The target was bacterial holo-[acyl-carrier-protein] synthase.

Target sequence: MIHGIGTDIVQIERVQRSLDRHGARFAARILAASERDGFAASRDPARFLAKRFAAKEAFGKALGTGVAIPATLHAVAVDHDERGKPLYCYGTALAGFLAERGLSAHLSLTDEVDYVVAFALIEKR

Starting nanobody (VHH), numbered sequentially along the chain: QLQLVESGGGLVQAGGSMRLSCAASRNVDLYSMGWHRQAPGKQRELVAKIFLSFTYYADSVKGRFTISRDNTKNTVYLQMNSLKVEDTAVYYCAADDFRSNRQYWGQGTQVTVSS

Folding the sequences together gives this model.
Amino acid sequence: MIHGIGTDIVQIERVQRSLDRHGARFAARILAASERDGFAASRDPARFLAKRFAAKEAFGKALGTGVAIPATLHAVAVDHDERGKPLYCYGTALAGFLAERGLSAHLSLTDEVDYVVAFALIEKR
Amino acid sequence: QLQLVESGGGLVQAGGSMRLSCAASRNVDLYSMGWHRQAPGKQRELVAKIFLSFTYYADSVKGRFTISRDNTKNTVYLQMNSLKVEDTAVYYCAADDFRSNRQYWGQGTQVTVSS
Repeated sequence: MIHGIGTDIVQIERVQRSLDRHGARFAARILAASERDGFAASRDPARFLAKRFAAKEAFGKALGTGVAIPATLHAVAVDHDERGKPLYCYGTALAGFLAERGLSAHLSLTDEVDYVVAFALIEKR
Repeated sequence: QLQLVESGGGLVQAGGSMRLSCAASRNVDLYSMGWHRQAPGKQRELVAKIFLSFTYYADSVKGRFTISRDNTKNTVYLQMNSLKVEDTAVYYCAADDFRSNRQYWGQGTQVTVSS
């Protein structure tokens, strides 16, 4: 059963401008703890952030809460499987929230030169 | 043009410590700064990176090496503790400017760890 869907589009240049203006404070607002090493190692930090932000916005829309407790920017993370496929990971509180309600989320990300699009689907069992 | 000059390399006993410095010829506050190393007969590998306040370390050096920067001096440091013979390499400073999509390299400094 589909609980909800969400999509979000992010302009990479807008993220780059925010990074240039606000620096580490801007990045720290978006990144979950597990995402910080990858950000530091990234060869395209604005695109990295754009992907994370879009994915977390899409998740909040799919959940129906928006990006708000329990699905905060720090509670939702993006990781990748061994093939490089993006997937959602969660802080302990959010993982428990989803498990209690029988919810599981799926992520699809795509990008072009200028934009990132995220699509989230949350199903309930 | 951005110039990068490494210093601080040399010979050190295993278990010892050493600090490398990389002086940039101009402001690099918004650059991603890193250290790479190349051991004889091996490919160059990323050792540590710093971008803004975010750091990355290769697994082989995690807990022993610390990257830091002093933006008032346009300088990046690599503090290397508990050195091993395996850390013997030429160490290169690198800077990535993602706004211009340019990468800059220093000339390298030799680090030799003897048993």

All structures here were modeled, so every effect on binding is a prediction rather than a measurement.

## Candidate 1: Phe54Glu

Phe54Glu likely made the nanobody a far looser binder than the starting design, which served as the first template. Phe54, in CDR2, had nestled among the target's Ala24, Ala27, Ala28, Leu31, Arg36, Phe39 and Ala40. With glutamate there, no reliable binding geometry emerged, probably because this mostly nonpolar pocket is a costly place to bury a charge.

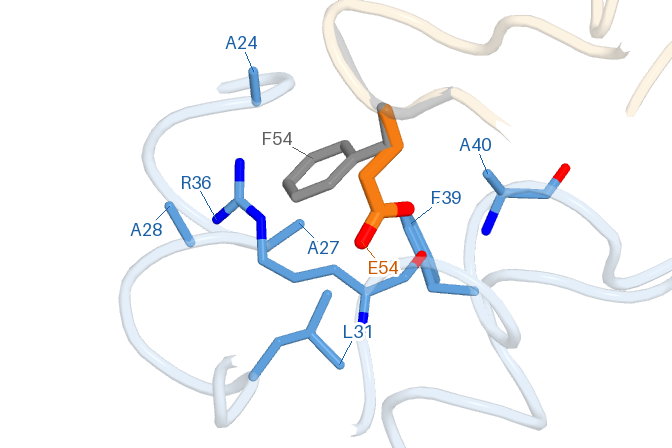
Phe54Glu overlaid on the template's pose near target Ala27, Leu31 and Phe39, with the old side chain gray, the new one orange and target residues blue. Each close-up shows one of several predicted models, with close polar atoms joined by dashes; some don't hold up in repeat predictions, and the text doesn't count them.

## Candidate 2: Phe54Asp

In silico, Phe54Asp sharply lowered affinity for the target, and the binder again could not be placed with certainty. Aspartate carries glutamate's charge on a shorter side chain, so it would fill even less of the space the ring had occupied.

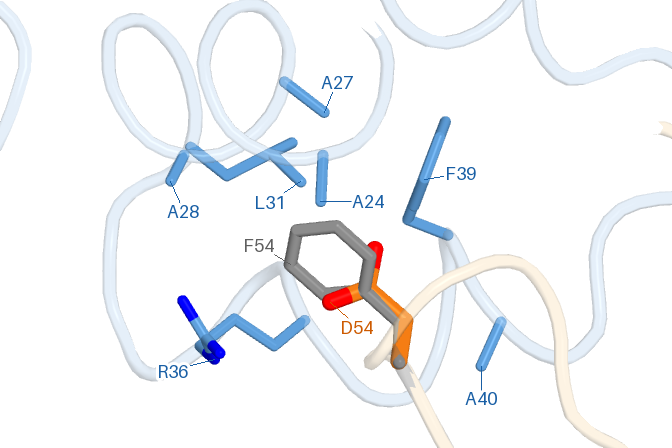
Phe54Asp overlaid on the template's pose, among target Ala24, Leu31, Arg36 and Phe39.

## Candidate 3: Phe54Pro

Phe54Pro left the nanobody a much weaker predicted binder, with no well-defined docking position. Proline is uncharged, so buried charge could not explain every loss at this site. The missing aromatic ring was the common factor, though proline may also have distorted CDR2.

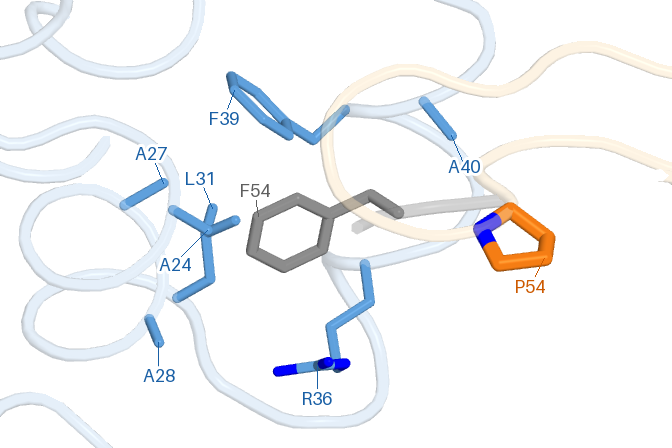
Phe54Pro overlaid on the template's pose, beside target Ala27, Ala28 and Phe39.

## Candidate 4: Phe54Val + Phe98Val

Compared with the template, Phe54Val + Phe98Val was predicted to reduce affinity greatly. Phe98, in CDR3, had rested on the target's Arg43 and Pro45, and the new contacts were too uncertain to read. Valine is hydrophobic but plausibly too small for the pocket around Phe54, although this pair alone could not separate the two effects.

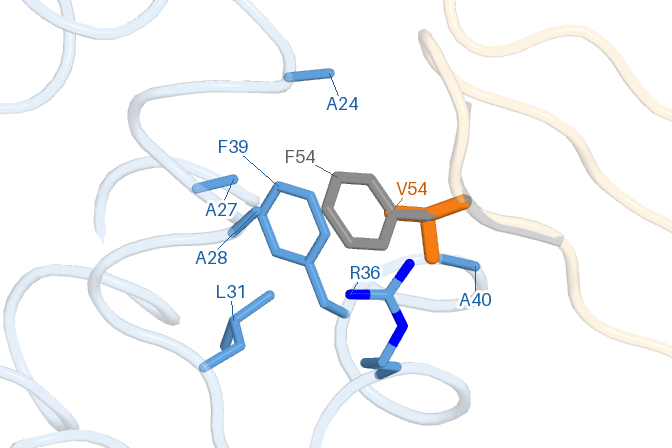
Phe54Val overlaid on the template's pose, facing target Leu31, Phe39 and Ala40.

## Candidate 5: Phe98Val

On its own, Phe98Val stabilized the modeled complex, and this candidate became the template. Valine kept the contact with target Pro45 and gave up the one with Arg43, suggesting that a compact side chain fitted this loop more comfortably. The result also pointed to Phe54Val as the source of the previous loss.

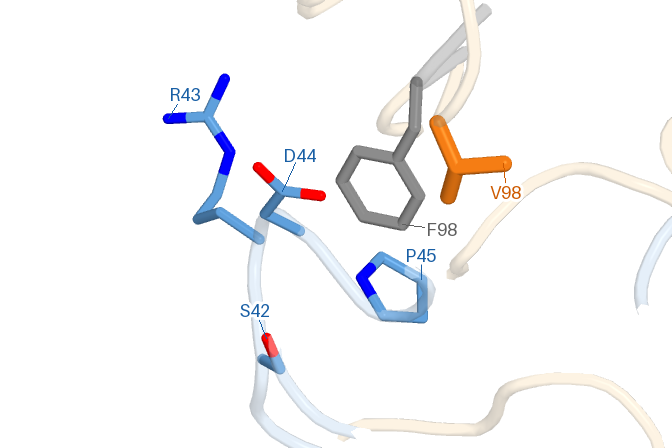
Phe98Val beside target Ser42, Arg43, Asp44 and Pro45.

## Candidate 6: Ser53Val + Thr55Lys

Ser53Val + Thr55Lys likely made the binder looser than the template. Before and after, these CDR2 residues only grazed the target, position 53 at Ala24 and position 55 at Asp37 and Ala40. The lysine formed no salt bridge with Asp37, and the contacts did not explain the loss.

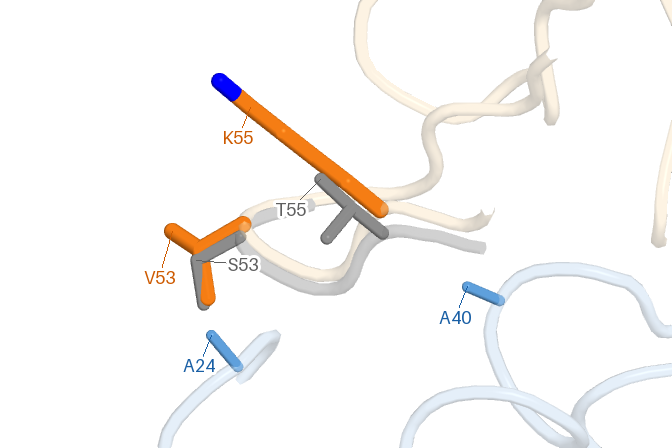
Ser53Val + Thr55Lys near target Ala24 and Ala40.

## Candidate 7: Thr55Ser + Asn101Gln

In silico, Thr55Ser + Asn101Gln raised affinity substantially, and both substitutions entered the template. Ser55 stayed as marginal to the interface as threonine had been. In CDR3, Asn101 had only brushed target Arg43, whereas Gln101 hydrogen-bonded to it through its own backbone, bonded to the arginine's backbone as well, and lay against Asp44. Glutamine's extra reach plausibly drove the gain, though the two substitutions were not separated here.

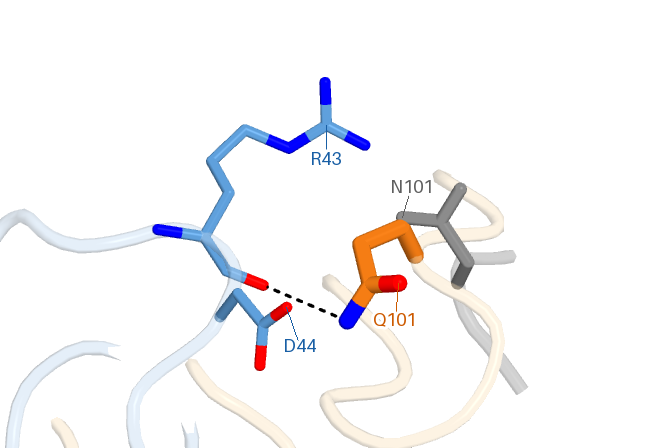
Asn101Gln with target Arg43 and Asp44.

## Candidate 8: Phe51Met + Ser53Lys

Phe51Met + Ser53Lys left the nanobody a far weaker binder in the model. In the template, Phe51 of CDR2 contacted the target's Leu19, Phe39 and Pro45, of which methionine retained only Phe39. Lys53 settled more closely against target Ala24. Losing the ring's broad nonpolar surface may have outweighed that contact, but either substitution could have contributed.

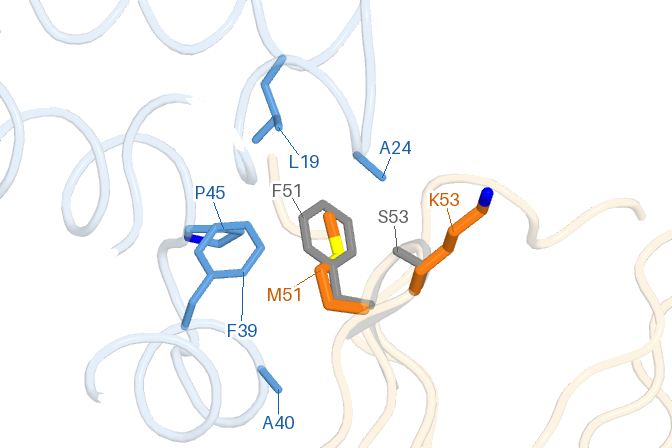
Phe51Met + Ser53Lys with target Leu19, Ala24, Phe39 and Pro45.

## Candidate 9: Phe51Tyr

Phe51Tyr was predicted to enhance affinity over the template and was carried forward. The ring still met target Phe39 and Pro45, losing Leu19 but adding a hydrogen bond to Gln16. The binder's Leu30, in CDR1, also came to rest on target Asp20. Tyrosine seemed to suit a site where a nonpolar patch borders a polar side chain.

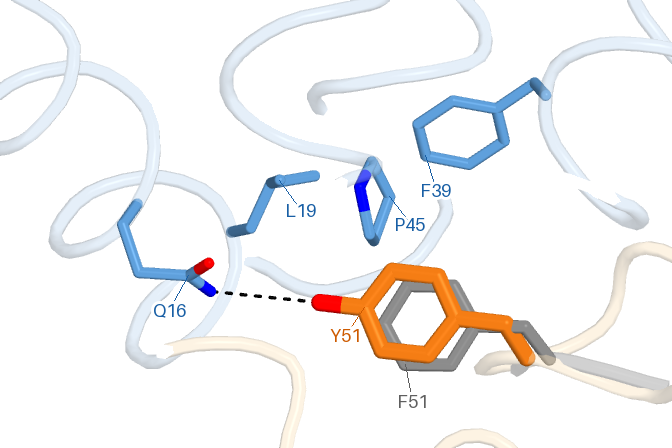
Phe51Tyr among target Gln16, Leu19, Phe39 and Pro45.

## Candidate 10: Ser55Leu

The computed outcome of Ser55Leu was a less stable complex. Like serine, leucine made only glancing contact with target Asp37 and Ala40, but the binder shifted on the target. The added bulk may have disturbed the fit without earning any packing in return.

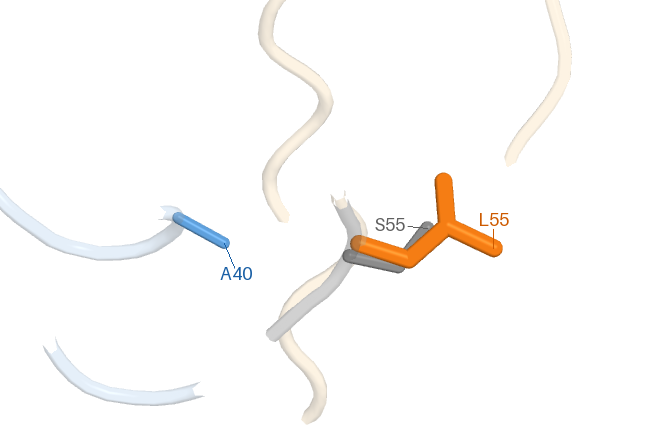
Ser55Leu next to target Ala40.

## Candidate 11: Arg99Ser + Gln101Asn

Arg99Ser + Gln101Asn likely made the binder far looser than the template. Arg99, in CDR3, had formed salt bridges with the target's Glu13 and Asp20 and leaned on Gln16, while Gln101 held target Arg43 and Asp44. With both shortened, the model found no dependable arrangement, perhaps because CDR3 lost its hold on the helix and the loop at once.

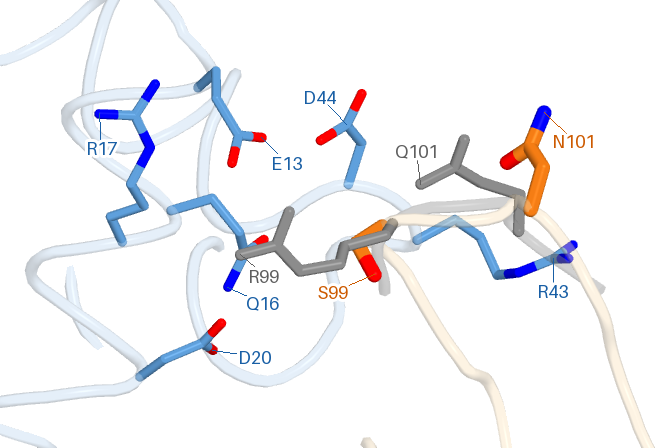
Arg99Ser + Gln101Asn overlaid on the template's pose, with target Glu13, Asp20, Arg43 and Asp44.

## Candidate 12: Leu30Phe + Gln101Asn

In silico, Leu30Phe + Gln101Asn lowered affinity. Phe30 scarcely reached target Asp20, where leucine had packed, and Asn101 lost the hydrogen bonds to target Arg43 and the contact with Asp44. Binder Tyr51 also lost its bond to Gln16, and binder Gln103 its contact with Arg43. This fitted a need for glutamine's length at 101, although Phe30 may have shared the blame.

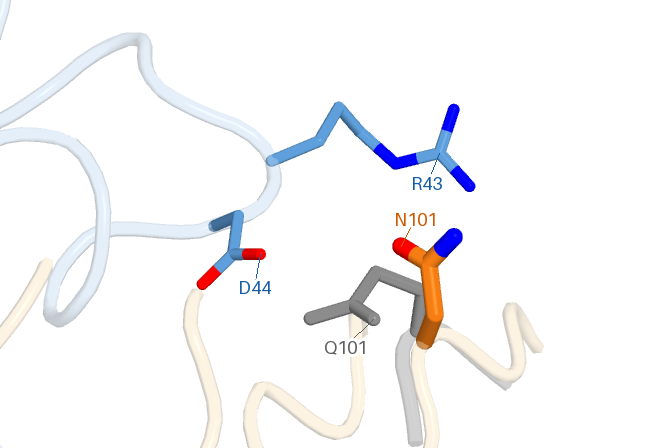
Gln101Asn beside target Arg43 and Asp44.

## Candidate 13: Tyr56Arg

Tyr56Arg left the nanobody a much weaker predicted binder, with no trustworthy placement on the target. Tyr56, in CDR2, had covered the target's Ala40 and Ala41. Their methyl groups offer a surface for a flat ring but presumably little for a flexible, charged side chain.

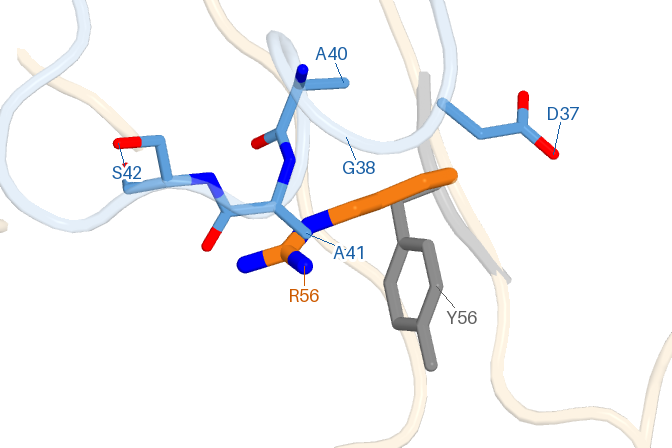
Tyr56Arg overlaid on the template's pose, near target Asp37, Ala40 and Ala41.

## Candidate 14: Arg99Asn

Arg99Asn was predicted to reduce affinity severely relative to the template, and the binding mode became uncertain. Short, neutral asparagine cannot reproduce the salt bridges to target Glu13 and Asp20. Since Gln101 was still present, replacing Arg99 was enough by itself to cause a large loss.

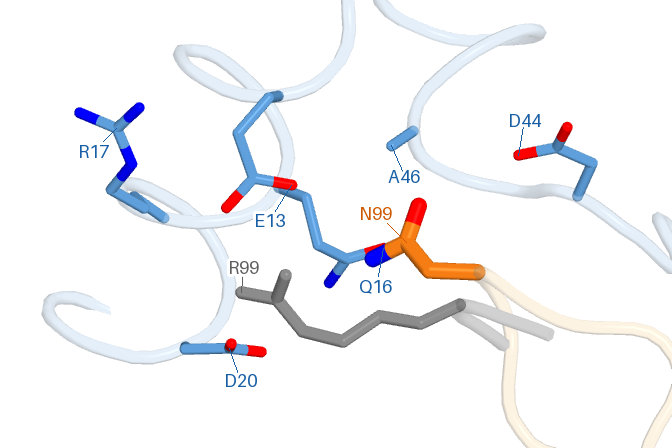
Arg99Asn overlaid on the template's pose, facing target Glu13, Gln16 and Asp20.

## Candidate 15: Phe54Tyr + Gln103Glu

Phe54Tyr + Gln103Glu left the complex's computed stability about unchanged, and the template was kept. Tyr54 retained nearly all the pocket contacts and hydrogen-bonded to the backbone of target Ala24 and Ala28. Glu103, in CDR3, stayed against target Arg43 and added a salt bridge to it. The new bonds may only have repaid the cost of stripping water from polar groups, or the substitutions may have offset each other.

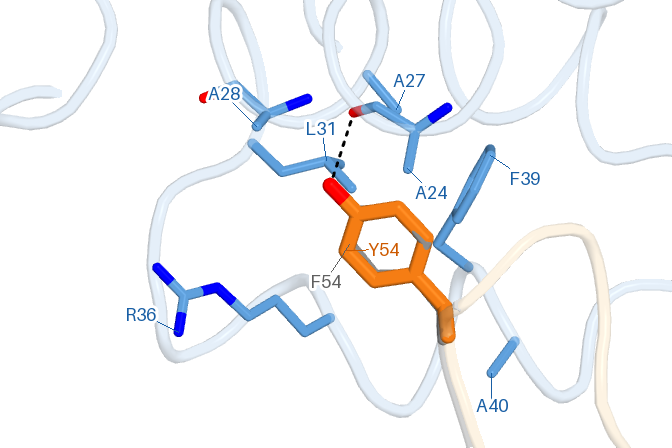
Phe54Tyr among target Ala24, Ala28, Leu31 and Phe39.

## Candidate 16: Lys49Leu + Ser55Met

Lys49Leu + Ser55Met likely made the binder much looser than the template. Lys49, in CDR2, had hydrogen-bonded to the backbone of target Ala41, despite lying near the like-charged Arg43. Leucine kept the packing on Ala41 but not the bond, and Met55 remained peripheral. The binder also lost Tyr51's bond to Gln16, framework Lys62's salt bridge to Asp37 and Gln101's contact with Asp44, suggesting a wider loosening that could not be assigned to either substitution.

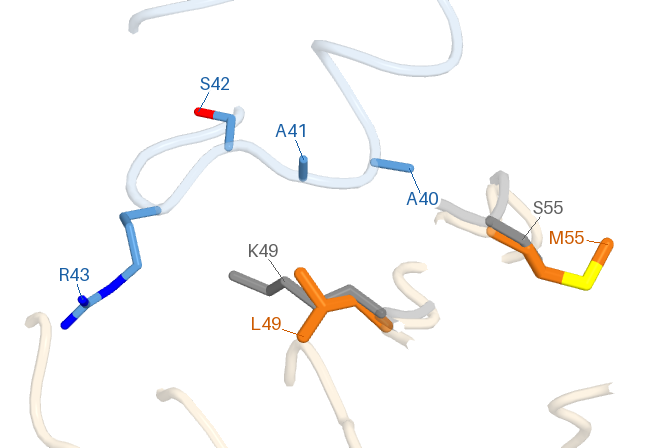
Lys49Leu + Ser55Met with target Ala40, Ala41 and Arg43.

## Candidate 17: Val98Glu + Gln101Lys

In silico, Val98Glu + Gln101Lys lowered affinity steeply. Glu98 still lay on target Pro45, putting a charge against a nonpolar ring. Lys101 gained a salt bridge with target Asp44 and kept the bond to Arg43's backbone, but lost glutamine's other contacts with that arginine, as did binder Gln103. The new charge pair apparently could not make up for these changes.

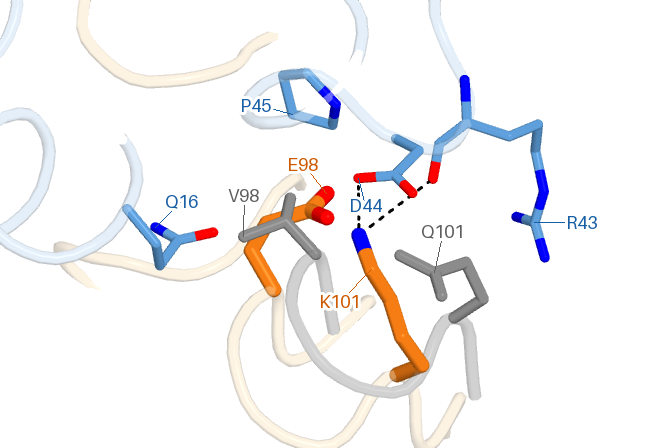
Val98Glu + Gln101Lys with target Gln16, Arg43, Asp44 and Pro45.

## The resulting design

The best design overall was candidate 9, carrying Phe51Tyr + Thr55Ser + Phe98Val + Asn101Gln. It was predicted to bind far better than the starting nanobody.

Final sequence: QLQLVESGGGLVQAGGSMRLSCAASRNVDLYSMGWHRQAPGKQRELVAKIYLSFSYYADSVKGRFTISRDNTKNTVYLQMNSLKVEDTAVYYCAADDVRSQRQYWGQGTQVTVSS

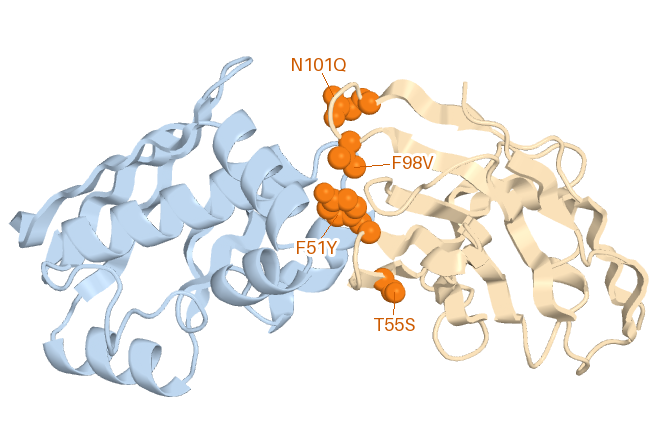
The whole final complex, with the target pale blue, the binder pale orange and the side chains that differ from the start as orange spheres.

## What the target wanted from a binder

The predictions favored an aromatic CDR2 over the target's nonpolar helical surface. That meant phenylalanine at binder position 54 in the pocket around Leu31 and Phe39, with tyrosine apparently tolerated, Tyr56 over Ala40 and Ala41, and Tyr51 reaching from Phe39 and Pro45 to Gln16. In CDR3 they favored Arg99 against the target's acidic Glu13 and Asp20, a compact Val98 on Pro45, and Gln101 hydrogen-bonding to Arg43. Binder Leu30, Lys49 and the serines at 53 and 55 were best retained, though that evidence came mostly from paired substitutions.

The predictions disfavored acidic or small side chains at binder position 54, arginine at 56, bulk at 55 and short, neutral residues at 99. Added salt bridges did not guarantee a gain, so the modeled results argued against trading away aromatic packing or existing hydrogen bonds to obtain one.